Q: Which surface does this minibinder cover on its target, an MmcQ/YjbR family DNA-binding protein from Coprobacillus cateniformis?

Target: MKTRQEIITYCLTYQNVYEDYPFSDTNWTCMRHHENHKIFAWIFERNGSIWVNVKGTKGWLDFFREKYKSVVPGYHLSKEHWNSIILDGTVDPKDIEIMIQESYDITLVKRKRK

Starting binder: HLLSEEEKERERNRKEMLRIIGVVETINNKDMLMVYLEENEEKIVRVFKAVSPSLQRRFIRVLKEAIERVAKN

Predicted structure:
Amino acid sequence: MKTRQEIITYCLTYQNVYEDYPFSDTNWTCMRHHENHKIFAWIFERNGSIWVNVKGTKGWLDFFREKYKSVVPGYHLSKEHWNSIILDGTVDPKDIEIMIQESYDITLVKRKRK
Amino acid sequence: HLLSEEEKERERNRKEMLRIIGVVETINNKDMLMVYLEENEEKIVRVFKAVSPSLQRRFIRVLKEAIERVAKN
């Protein structure tokens, strides 16, 4: 997985999701849930690579930042809740899918709070 | 049927406010926030007027938090 279209196509395999462009600069693709319209992935080109911003819990954010040089605090997003995955060929595709899956799961909120 | 058209309009406005909130709550960069607000100003004003007080308060909270977040640099 290295291209914008590969990531968009993968995200579209999730249930009840859609692609959106909240800026006139269409470099910024976001993937949202139809149910609550929350964003679970940002996809953009930067410095010659595709970047994917994903939400995560603190433990998983820290784990993947330590595992990969190409997983960094979320570009232009809250560092406490988001990582950027740089698609430069050094991040295992299975781990990219795990990070996207976590983001999808934690942004698909149930209405009730504890 | 009039209720159906009014219900559709309410759902469109609610959907659009949730989409606006979804972008603003993620941003932690001043320039990105300003671009989004400038490009979407007319839509934000229109949609804000048309949604429930609960959603209005939620947007204001999210916007305030975003401003505080980006002000820290």

A: Its first two helices and their connecting loop cover an aromatic patch, the target's F23, W28, W42, H76 and W82, with K38, K55 and K79 nearby. Every structure and binding outcome here comes from prediction, not measurement.

Q: Binder T26 touches target S78 and W82, while N29 and E39 hydrogen-bond to target H76 and S24, respectively. What do T26W, N29E and E39Q do?

A: Computed binding goes down sharply. Q39 keeps its bonds and W26 reaches target W28, W42 and H76, but the backbone bonds to S78 and H76 disappear, which may explain the drop.

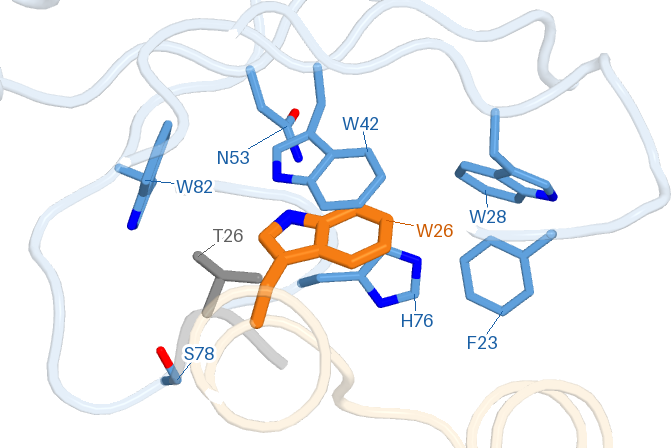
T26W near target W28, W42 and H76, with the old side chain gray, the new orange and target residues blue. These views use one predicted model apiece and draw its polar contacts as dashes; a bond that most other predictions lack is treated as absent in the text.

Q: What about T26A, N29Y and E39L at those positions?

A: Predicted affinity is far lower, with no reliable placement of the binder. Lost polar contacts are a possible cause.

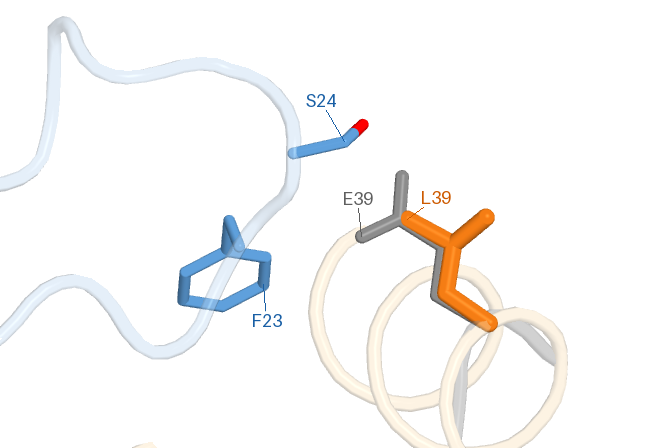
E39L, overlaid on the parent's pose, beside target F23 and S24.

Q: Binder N28 bonds to target H76 through their backbones, and Y36 rests on target P22 and F23. How do N28H and Y36H fare with E39I?

A: The candidate is much less likely to bind, by the model. Its position is too uncertain to show why.

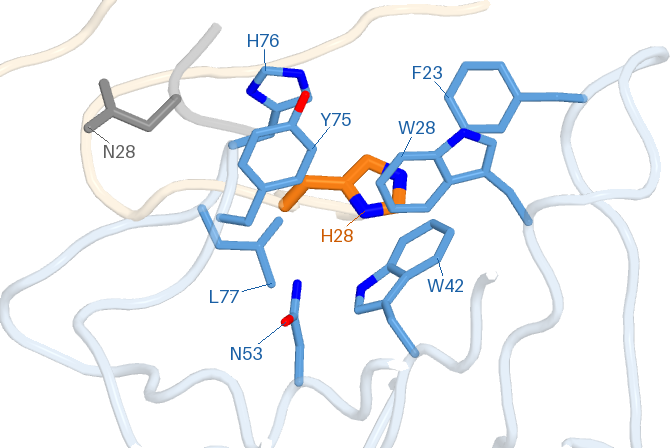
N28H, overlaid on the parent's pose, near target H76 and L77.

Q: Binder E25 forms a salt bridge with target K38. What happens with E25H plus N29T?

A: The pair is computed to be strongly unfavorable. T29 preserves the bond to target H76, while H25 only grazes K79 and E80, so the missing bridge is the likelier cause.

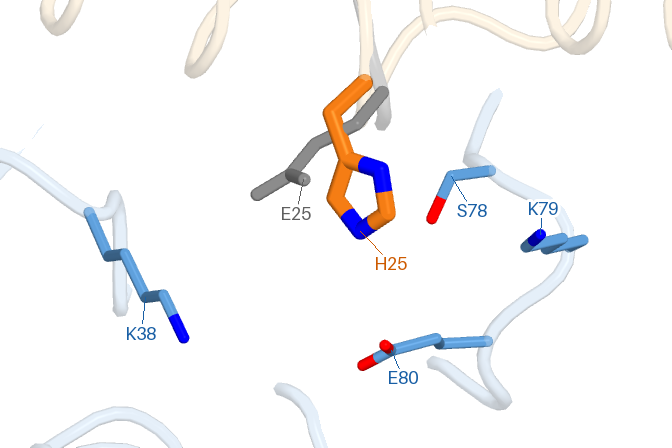
E25H near target K38, K79 and E80.

Q: Binder G22 skims target R32 and I39, and M32 lies against target F23, W28 and H76. What of G22M, T26M and M32Y?

A: Computed binding goes down steeply, and no dependable complex emerges. All three residues grow, so crowding is conceivable.

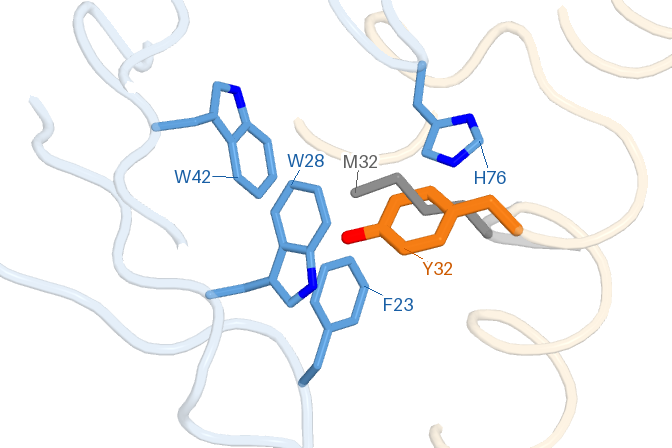
M32Y among target F23, W28, W42 and H76.

Q: Binder K15 leans on target H37. What follows from K15P with E39N?

A: Predicted affinity is much lower, and the pose is unresolved. Proline may disrupt the first helix, though its effect isn't isolated.

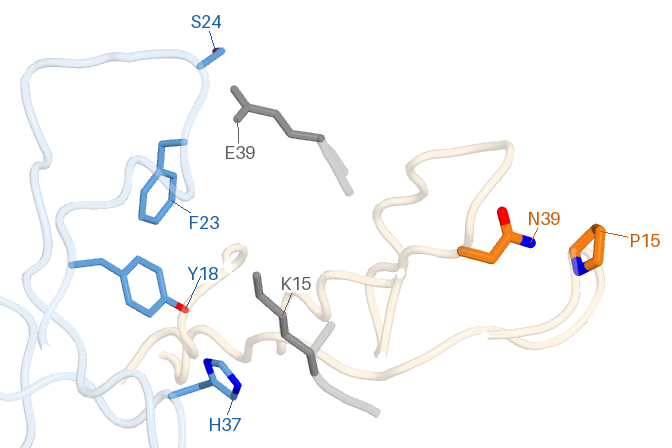
E39N and K15P, overlaid on the parent's pose, with target S24 and H37.

Q: And E25Q with E39Y, changing the partners of target K38 and S24?

A: By the model, binding is far less likely. Contacts can't be assigned, but neutral glutamine cannot form a salt bridge.

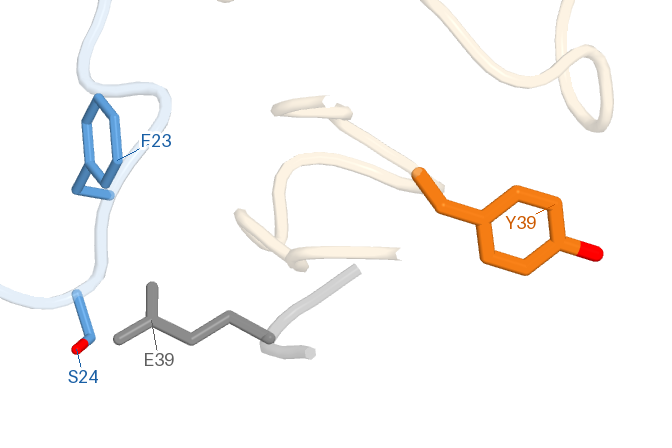
E39Y, overlaid on the parent's pose, beside target F23 and S24.

Q: The binder's loop asparagines lie along target H76 and L77. What if both become acidic, through N28D and N29D?

A: Predicted affinity is about the same, so the parent sequence stays. D28 gains a salt bridge to target K79 and D29 still bonds to H76. The contacts don't explain why no benefit follows.

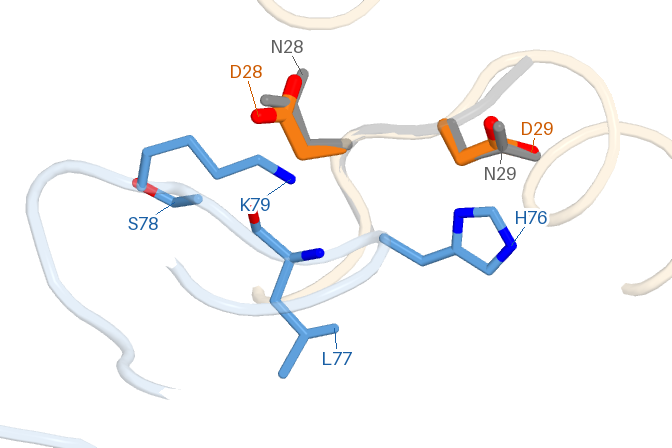
N28D and N29D along target H76, L77, S78 and K79.

Q: Binder V35, in the second helix, touches target F23. How does V35T do with T26S and E39K?

A: Computed binding goes down a long way. S26 retains the backbone bond to target S78, but T35 and K39 make no lasting contact, suggesting that the second helix loosens.

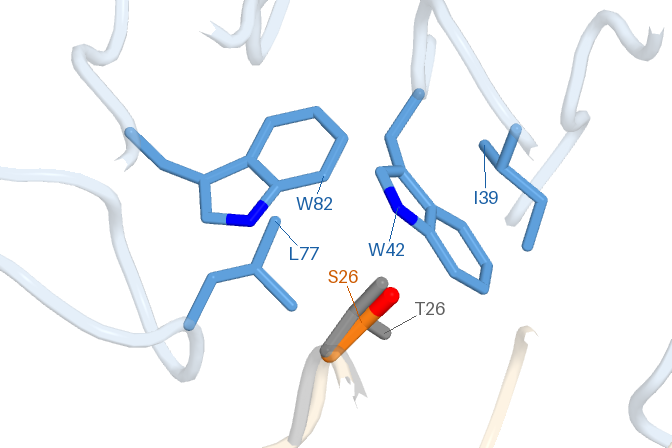
T26S near target I39, W42, L77 and W82.

Q: Binder V23 nestles against target P22, F23 and W42. What about V23L, N28Q and M32K?

A: Predicted affinity is lower. Q28 adds hydrogen bonds, but L23 loses target F23 and K32 loses H76. A charged lysine may suit these aromatic surroundings poorly.

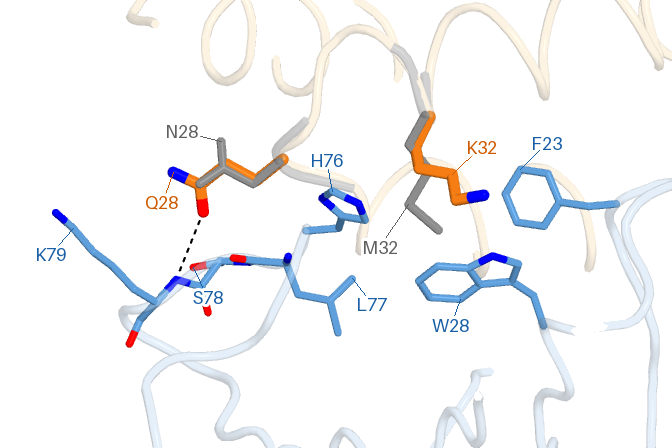
N28Q and M32K with target F23, W28, H76 and K79.

Q: Binder R19 bonds to target Y18, D20 and R32 and touches H37. What do R19Y, G22E and T26Y give?

A: They are computed to be highly unfavorable, with no trustworthy pose. Losing arginine's polar contacts may contribute.

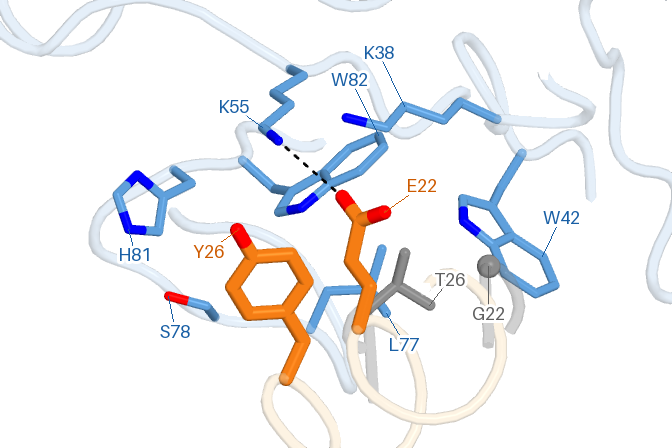
T26Y and G22E near target K38, W42, K55 and W82.

Q: Suppose R19S and E25S shorten the partners of target D20 and K38?

A: Computed binding goes down heavily. S19 keeps only a backbone bond to target R32, and S25 has no stable partner. Serine probably lacks the reach, as well as the charge.

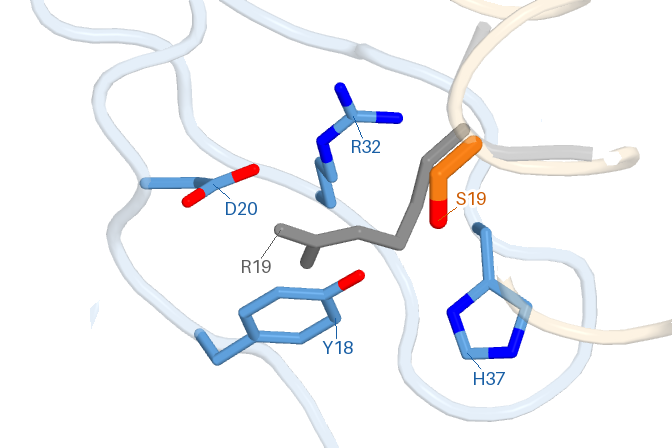
R19S near target Y18, D20, R32 and H37.

Q: Binder N40 brushes target P22. How does N40H fare with its neighbor E39R?

A: The model makes this candidate much less likely to bind. H40 bonds to the backbone of target P22, but R39 loses the hydrogen bonds to S24 and binder V35 leaves F23, plausibly outweighing that gain.

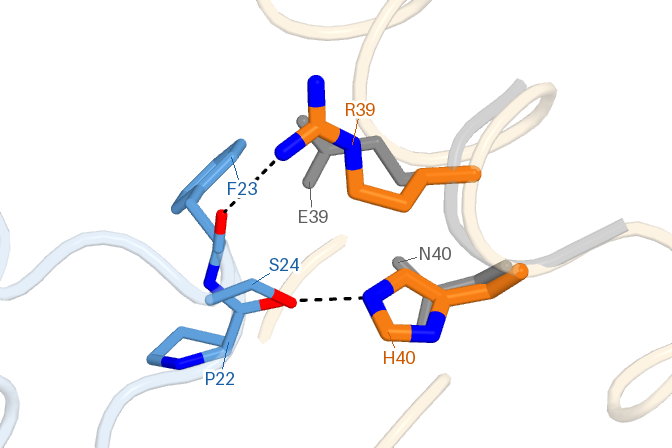
E39R and N40H beside target P22, F23 and S24.

Q: What about K15E, beside target H37, with N28D, beside H76 and L77?

A: Predicted affinity is higher, and this becomes the parent sequence. E15 still touches H37, while D28 bridges to target K79 and bonds to L77's backbone, though binder R19 loses its bridge to D20. Added negative charge may suit this lysine-rich site. N28D made no difference alongside N29D, however, so it can't take sole credit.

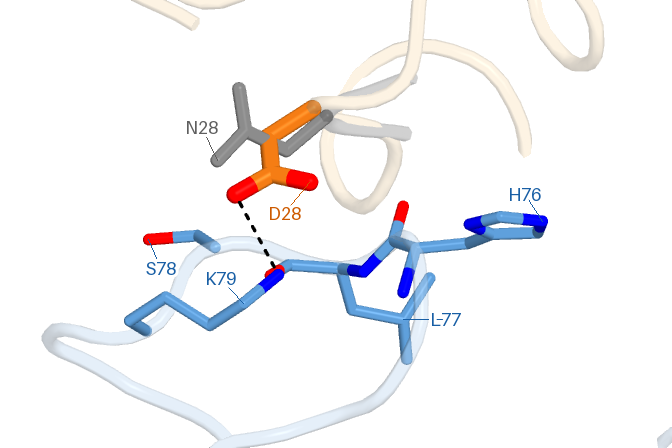
N28D along target H76, L77, S78 and K79.

Q: Binder N29 still bonds to target H76, and R58, in the third helix, sits near the like-charged target K38. What do N29F and R58E do?

A: Computed binding goes down. F29 touches H76 without a hydrogen bond, and E58 finds no lasting partner. The loop may prefer a small polar residue, but neither mutation is isolated.

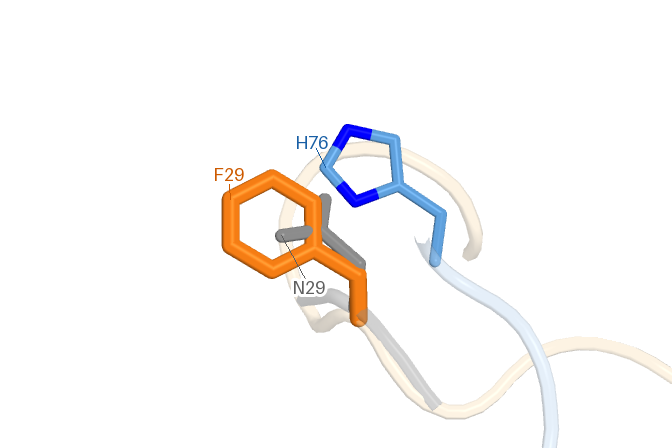
N29F beside target H76.

Q: Binder G22 sits near target I39, T26 meets S78 and W82, and M32 now touches W42 as well as F23, W28 and H76. What of G22A, T26E and M32F?

A: Together they are computed to be favorable, and all enter the parent sequence. E26 keeps the backbone bond to target S78, bridges to K55 and hydrogen-bonds to W82. F32 meets the same aromatics as methionine, A22 makes only glancing contact, and binder N29 loses its hydrogen bond. Charge pairing and ring packing could both contribute.

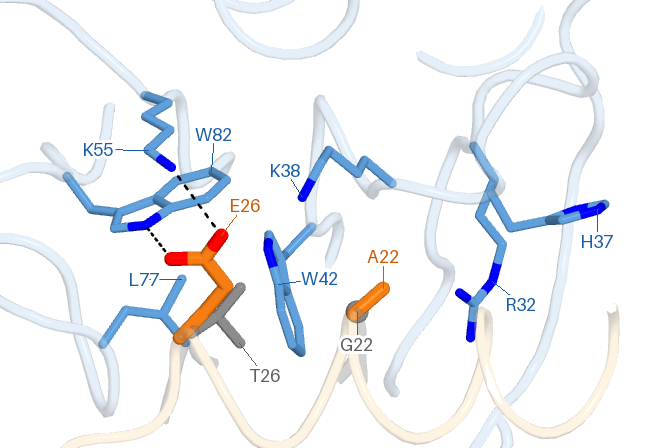
T26E and G22A with target K38, W42, K55 and W82.

Q: Binder R61 has no regular target contact. What if R61D accompanies E26W, which replaces the partner of target K55?

A: Computed binding is essentially unchanged, and the parent sequence stays. W26 lies against target K55, H81 and W82 and, unlike in the first candidate, retains the backbone bond to S78. Packing may make up for the lost salt bridge.

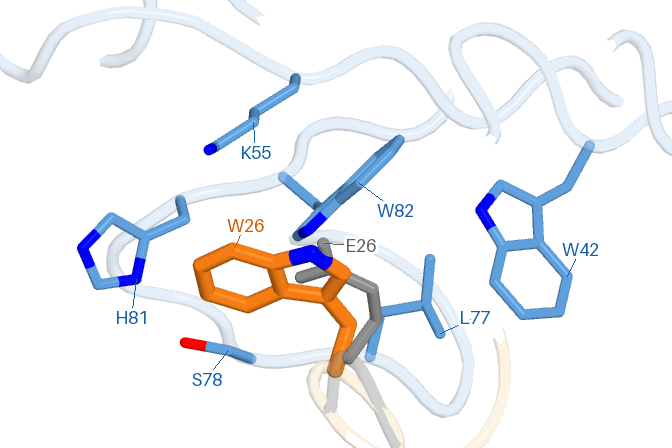
E26W among target K55, S78, H81 and W82.

Q: And R19W, E25A and E39R, replacing residues bonded to target Y18, K38 and S24?

A: Predicted affinity is far lower. No clear pose remains, perhaps because both helices lose polar anchors.

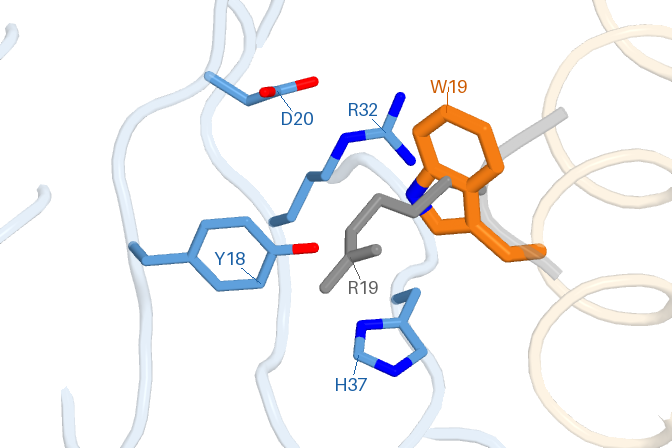
R19W near target Y18, D20, R32 and H37.

Q: Which design comes out best overall?

A: The one carrying K15E, G22A, T26E, N28D and M32F, with predicted affinity far higher than at the start.

Final binder: HLLSEEEKERERNREEMLRIIAVVEEIDNKDFLMVYLEENEEKIVRVFKAVSPSLQRRFIRVLKEAIERVAKN

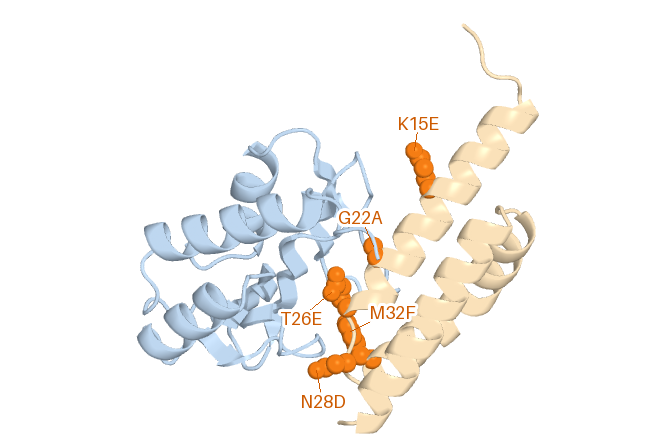
The final complex, with the target pale blue, the binder pale orange and the changed side chains as orange spheres.

Q: What does this target want from a binder?

A: The predictions favor acidic residues at binder positions 25, 26 and 28, facing target K38, K55 and K79, with backbone bonds from 26 and 28 to S78 and H76. Tryptophan at 26 appears tolerable when that backbone pairing survives. They also favor hydrophobic side chains at 23, 32, 35 and 36 over target P22 and the aromatic patch, flanked by binder R19 bonding to target Y18 and binder E39 bonding to S24.

Every candidate replacing R19, E25 or E39 has much lower predicted affinity. Proline in the first helix, large residues at 22 and lysine at 32 also look best avoided, although these mutations always come with others, so their individual costs remain inferences.